# Design review: a minibinder for the cell fate regulator YlbF

The target was YlbF (YheA/YmcA/DUF963 family) from Thermoactinomycetaceae.

Target sequence: MTTANPYDKAYELARALQNSDEMKGLQTSWHKASQHPDHRRILEQYRQIAGEVQALQMQGRKPRQEMMNELNRLMDEIRSDPQLFQYMEAEVRVGQLMTDIMRILGEPLQEIHKQRAVD

Starting binder: SPELEGAAFFLKFYGKYLSQEIRRVRREIAENPDGEEAAANRNLLEWLEFARARVSAKYDRVLAAMAEEERQ

Predicted complex (target, then binder):
Amino acid sequence: MTTANPYDKAYELARALQNSDEMKGLQTSWHKASQHPDHRRILEQYRQIAGEVQALQMQGRKPRQEMMNELNRLMDEIRSDPQLFQYMEAEVRVGQLMTDIMRILGEPLQEIHKQRAVD
Amino acid sequence: SPELEGAAFFLKFYGKYLSQEIRRVRREIAENPDGEEAAANRNLLEWLEFARARVSAKYDRVLAAMAEEERQ
Repeated sequence: MTTANPYDKAYELARALQNSDEMKGLQTSWHKASQHPDHRRILEQYRQIAGEVQALQMQGRKPRQEMMNELNRLMDEIRSDPQLFQYMEAEVRVGQLMTDIMRILGEPLQEIHKQRAVD
Repeated sequence: SPELEGAAFFLKFYGKYLSQEIRRVRREIAENPDGEEAAANRNLLEWLEFARARVSAKYDRVLAAMAEEERQ
């Protein structure tokens, strides 16, 4: 065996993610916020609407204005509460980490697809 | 289910990555449409858009399955 096994490295990455400060922060802030029913409800509504917005955007579709207004209203509520805001900050940090990882993994595939397409 | 939640998590961020890359490559093509790398960037863009369409379809299915789990 002369080169690293991609599957072994993938399991190592998964373990590093699980143990990262970013993922632990997300788990901790979710647990703390979700113990308060009003906070849990706000975060659950936010995650559902944010997921729907992203799904539409990936399809090249614009969310309806009422959906964007509700997302903005929920984001304003989250900003106004320190515990909810702490959760949102943790989500942003995890999102940055995950996107960076996707870019690292995607770089070799992008190089392949810059060439003439396979017939 | 933890499997569905994991898939949604991955697809969410891979979709974000693909969208960011599509915007970057479109901008590069627009700035240098006849440049040395324009053909390579058009090939890459075609693949990125295809990949995003597949990720979008899978993400929709995963979100629908998670919503069904919540009703049960």

All structures and outcomes described here were computed, and none was measured in an experiment.

1. With binder Asn43 mutated to Glu and Ser56 to Lys, predicted affinity fell below that of the starting design. Asn43 had rested against target Lys114, and Ser56 against target Met58. The variant could not be placed reliably on the target, so its contacts offered no explanation. The starting design remained the current lead.

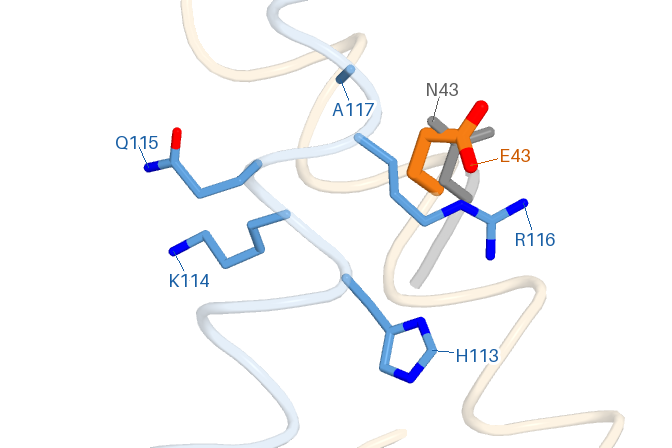
Binder Asn43 to Glu near target His113, Lys114 and Ala117, with the old side chain gray, the new one orange and target residues blue. These views use one predicted model apiece and draw its polar contacts as dashes; the text counts only contacts that most of the models share.

2. The model estimated that Leu44 to Met with Val55 to Met diminished binding. On the binder's second helix, Leu44 had packed against target Gln110 and Lys114, while Val55 only grazed target Met58. The binding pose was again uncertain, and neither mutation was kept.

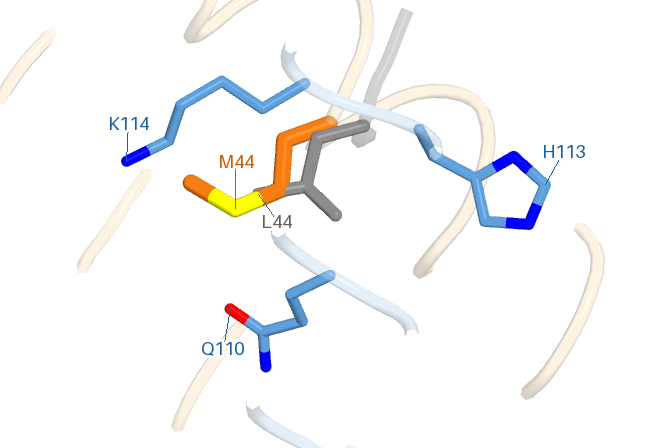
Leu44 to Met, with target Gln110, His113 and Lys114.

3. The variant combining Lys16 to Arg and Ala40 to Gly may well have bound more tightly, by prediction, and became the current lead. Both positions traded packing, on target Gln54 and Lys114 respectively, for glancing contacts. However, binder Val55 now packed on target Met58 while binder Tyr59 left it, and binder Ser56 formed hydrogen bonds to target Gln59 and the Ala55 backbone. The benefit may have come from this resettling.

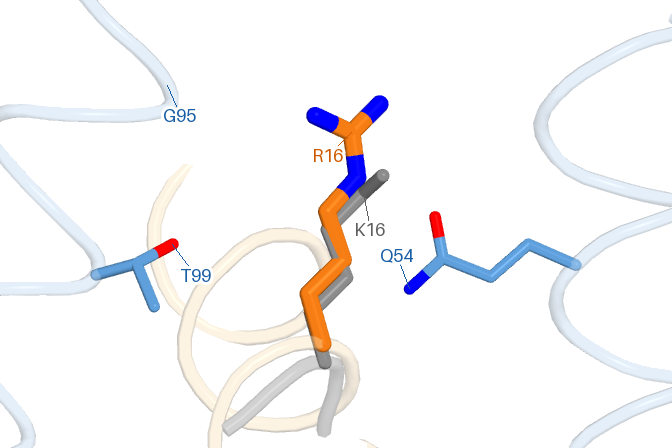
Lys16 to Arg, with target Gln54, Gly95 and Thr99.

4. After Glu5 to Gly and Arg24 to Lys, the modelled binder held the target more loosely than the current lead did. Position 5 had no steady contact either way. Arg24 had hydrogen-bonded to target Gln110, a link the shorter lysine did not keep. That loss plausibly mattered, although glycine could also have weakened the binder's first helix.

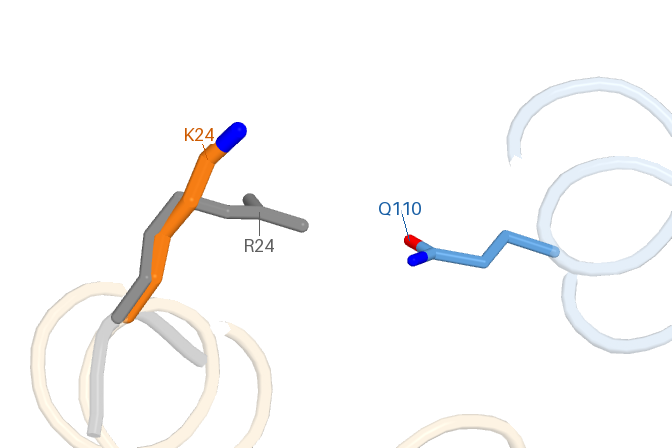
Arg24 to Lys, with target Gln110.

5. For Gly15 to Thr with Gly40 to Asp, predicted affinity fell sharply. Thr15 packed on target Met58, but Asp40 only brushed target Lys114, Gln115 and Arg116, forming no salt bridge. Binder Phe9 lost target Val94, binder Val55 lost target Met58, and the backbone of binder Lys12 lost its hydrogen bond to target Gln54. Filling the space left by either glycine may have displaced the helices.

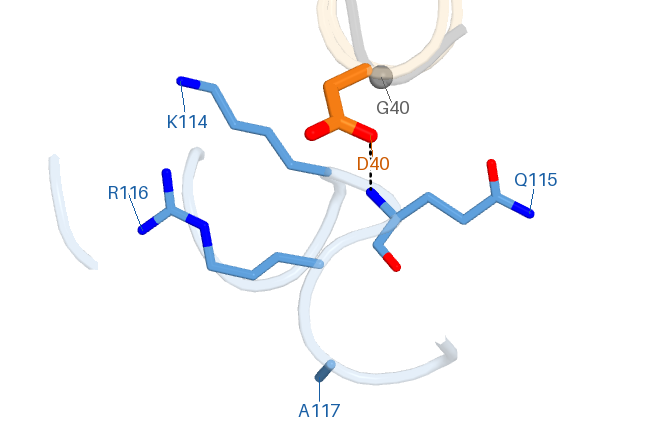
Gly40 to Asp, with target Lys114, Gln115, Arg116 and Ala117.

6. The model estimated that Ala39 to Glu with Trp47 to Phe left binding about unchanged, so the current lead stood. Glu39 gave up a marginal contact with target Ala117. Phe47 still packed on target His113, but lost tryptophan's hydrogen bond to it and the packing on target Leu109.

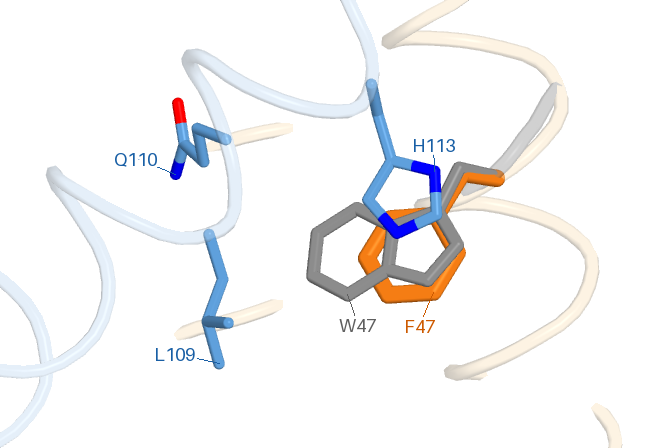
Trp47 to Phe, with target Leu109, Gln110 and His113.

7. Taken alone, Trp47 to Phe gave a variant expected to bind about as tightly as the current lead, and it was not adopted. Phenylalanine packed on target Leu109 and His113 but had no ring NH to donate. The hydrogen bond therefore seemed dispensable while an aromatic ring covered this patch.

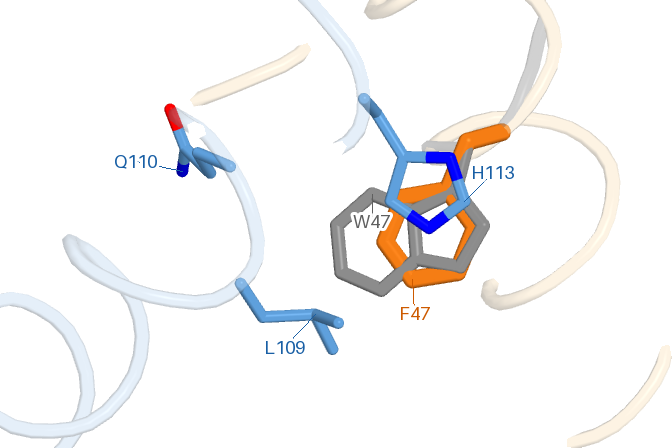
Trp47 to Phe as a single mutation, with target Leu109, Gln110 and His113.

8. After Phe9 to Met and Glu37 to Tyr, the predicted hold on the target was looser than the current lead's. Phe9 had packed on target Val94 and Met98, whereas the flexible methionine found no steady contact. Tyr37 lost a light touch on target Lys114, and binder Ser56 lost its hydrogen bonds. Vacating the hydrophobic patch was a likely cause.

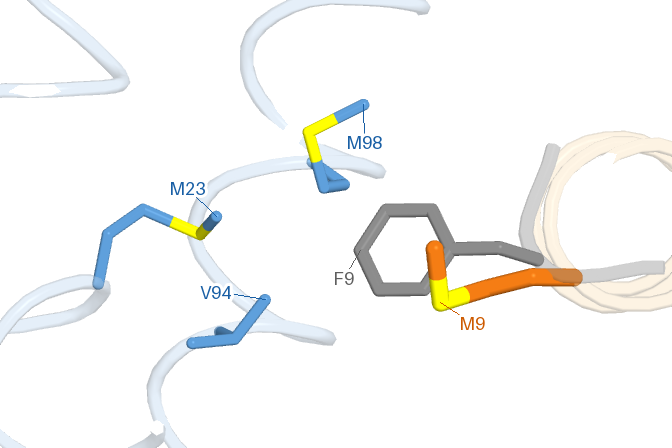
Phe9 to Met, with target Met23, Val94 and Met98.

9. For the variant carrying Glu5 to Tyr, Asn41 to Asp, Trp47 to Thr and Tyr59 to Gln, predicted affinity fell. Tyr5 gained packing on target Arg47, Asp41 a salt bridge with target Lys114, and Gln59 a hydrogen bond to target Gln54. However, position 47 lost target Leu109, position 59 lost target Gly51, and binder Phe9 left target Val94 and Met98. The new contacts apparently could not repay the lost packing.

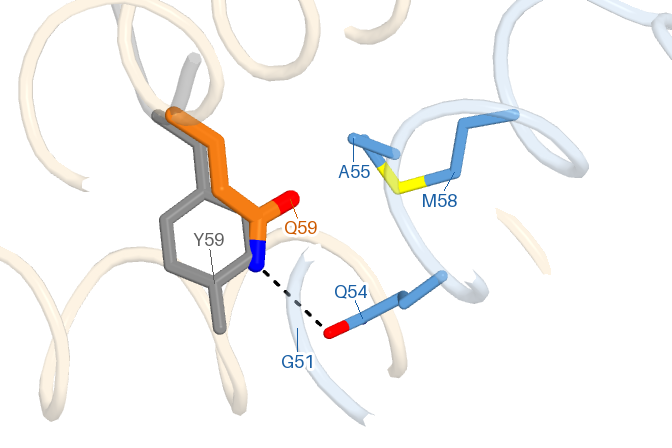
Tyr59 to Gln, with target Gly51, Gln54, Ala55 and Met58.

10. The model estimated that Gly40 to Ile with Tyr59 to Ser greatly diminished binding. Ile40 packed on target Lys114, Ala117 and Val118, but the small serine abandoned tyrosine's packing on target Gly51, Gln54 and Ala55. Binder Phe9 again lost target Val94. Added bulk at one end of the helix and a gap at the other may have tilted the binder.

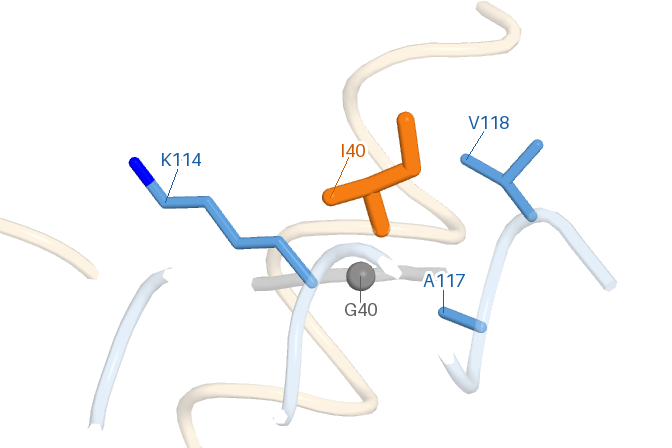
Gly40 to Ile, with target Lys114, Ala117 and Val118.

11. On its own, Ser56 to Ala may well have tightened binding, according to the model, and this variant became the current lead. Alanine kept the packing on target Met58 while giving up hydrogen bonds to target Ala55 and Gln59. Binder Phe13 and Arg16 gained packing on target Met102 and Thr99, respectively. A small, nonpolar, helix-favoring residue seemed to suit the site better than a hydroxyl did.

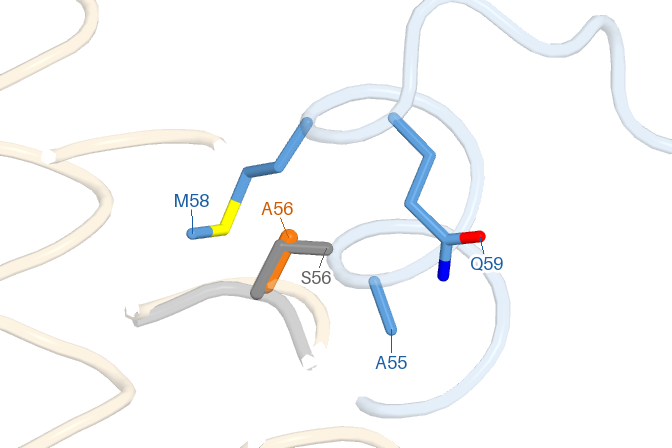
Ser56 to Ala, with target Ala55, Met58 and Gln59.

12. After Asp60 to Ala, the modelled binder held on more tightly, and the mutation was carried forward. Asp60 had only skimmed target Ala55 and Gln59. Alanine still skimmed Ala55, and nearby binder Ala56 now packed on target Gln59. Removing a charge that had no firm partner may have let the helix sit closer.

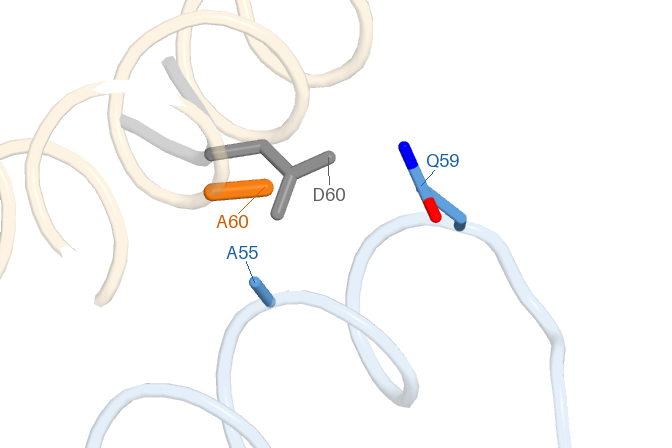
Asp60 to Ala, with target Ala55 and Gln59.

13. With Phe13 to Asn, Tyr14 to Phe, Asn32 to Asp and Tyr59 to Leu, predicted affinity rose, and all four entered the current lead. Asn13 kept target Met98 and Met102 but released Glu91, Val94 and Gly95. Phe14 stayed on target Met102, Leu59 retained only target Ala55, and loop position 32 remained out of contact. Binder Lys12 exchanged a salt bridge with target Glu91 for a hydrogen bond to the target's Arg47 backbone. These contacts did not clearly explain the gain, and no mutation could be credited individually.

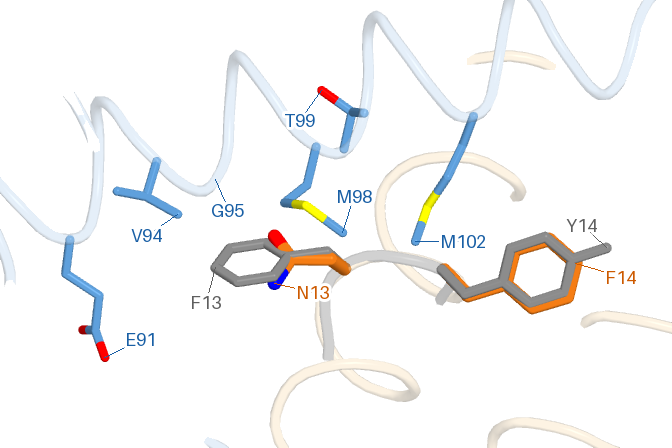
Phe13 to Asn and Tyr14 to Phe, with target Glu91, Val94, Gly95, Met98, Thr99 and Met102.

14. The model estimated that Ala8 to Ser made little difference to binding, and it was not kept. Neither side chain made steady contact with the target from this spot on the first helix, so the added hydroxyl presumably had nothing to engage.

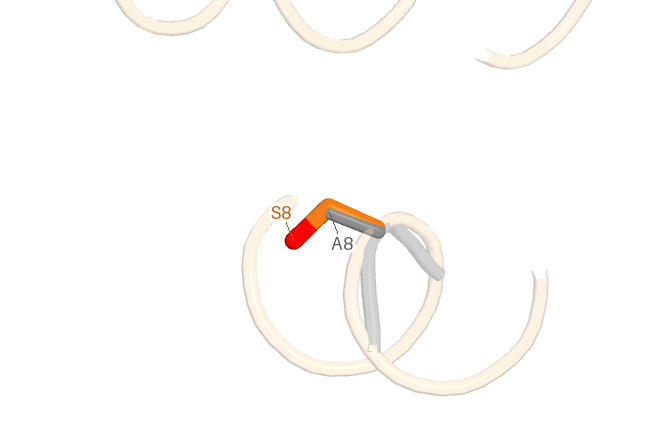
Ala8 to Ser, with no target residue close enough to be drawn.

15. Together, Leu44 to Ser and Trp47 to Phe may well have left the binder weaker than the current lead, by prediction. Serine only grazed target Gln110 and Lys114, where leucine had packed. Phe47 stayed on target His113 without the hydrogen bond. Since Trp47 to Phe had been neutral in an earlier lead, losing leucine's bulk was the likelier cause.

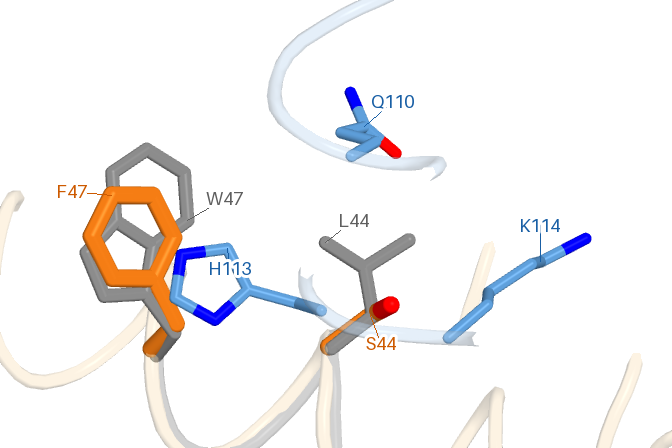
Leu44 to Ser and Trp47 to Phe, with target Gln110, His113 and Lys114.

16. After Phe10 to Met and Ala56 to Tyr, the modelled binder held the target far more loosely. Position 10 shifted from target Met102 to Met98, and Tyr56 kept target Met58 but lost Ala55 and Gln59. Binder Lys12 also lost its hydrogen bonds to target Arg47 and Gln54. The tyrosine may have been too large for the site, though the loss of Phe10 could have contributed.

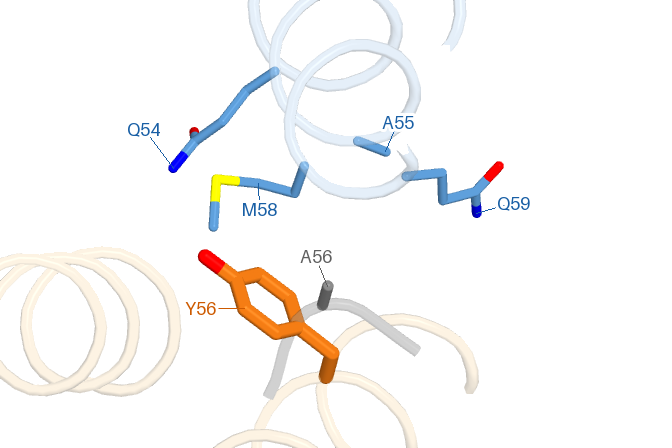
Ala56 to Tyr, with target Gln54, Ala55, Met58 and Gln59.

17. For Ala53 to Asp with Ala57 to Glu, predicted affinity stayed about level, and neither was kept. Asp53 came lightly against target Met58, and Glu57, like the alanine before it, just reached target Gln59. Binder Arg52 gained a hydrogen bond to the target's Met58 backbone, while binder Ala56 lost target Ala55. These edge positions appeared to tolerate charge.

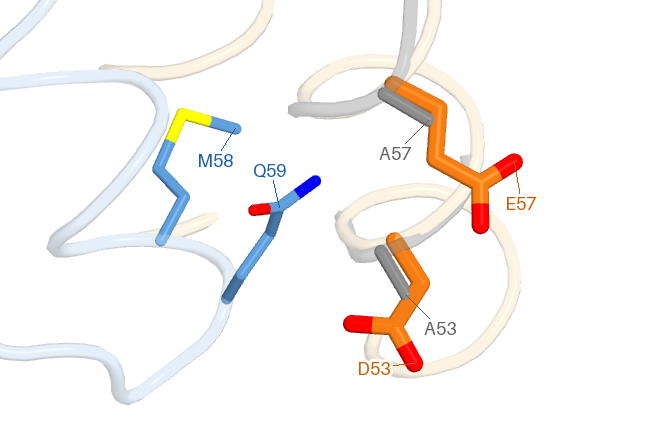
Ala57 to Glu and Ala53 to Asp, with target Met58 and Gln59.

The best design overall was variant 13, predicted to bind far better than the starting design and with a confidently modelled interface. It carried Phe13 to Asn, Tyr14 to Phe, Lys16 to Arg, Asn32 to Asp, Ala40 to Gly, Ser56 to Ala, Tyr59 to Leu and Asp60 to Ala.

Final binder: SPELEGAAFFLKNFGRYLSQEIRRVRREIAEDPDGEEAAGNRNLLEWLEFARARVAAKLARVLAAMAEEERQ

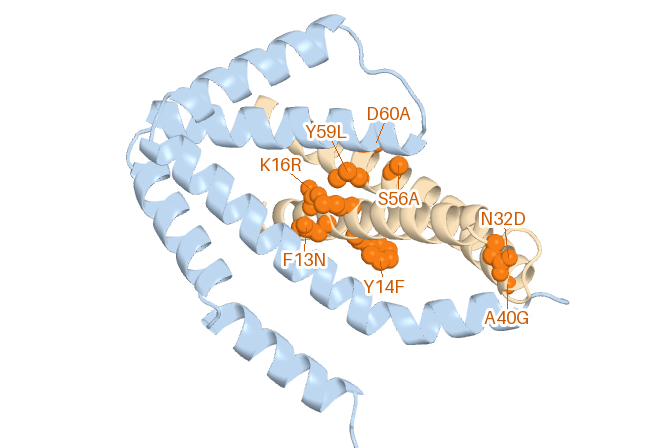
The whole final complex, with the target pale blue, the binder pale orange and the side chains that differ from the start as orange spheres.

On the binder's first helix, the predictions favored aromatic residues at 9, 10, 14 and 17 over the target's hydrophobic Val94, Met98 and Met102. Beside them, binder Gln20 and Glu21 paired with target Arg103, and binder Tyr17, Glu21 and Arg24 hydrogen-bonded to target Gln110. Of these polar contacts, only position 24 was varied.

On the second helix, they favored leucine at 44 against target Gln110 and Lys114, and an aromatic ring at 47 against target His113. Around target Ala55, Met58 and Gln59, they favored alanine at binder positions 56 and 60, the only gains isolated by single mutations, with a sizeable hydrophobic residue at 59.

The changes to avoid, all inferred from combined mutations, were large side chains at 56, replacing the glycines at 15 or 40, polar residues at 59, and anything that pulled binder Phe9 off its patch. Extra hydrogen bonds or salt bridges did not reliably improve predicted binding.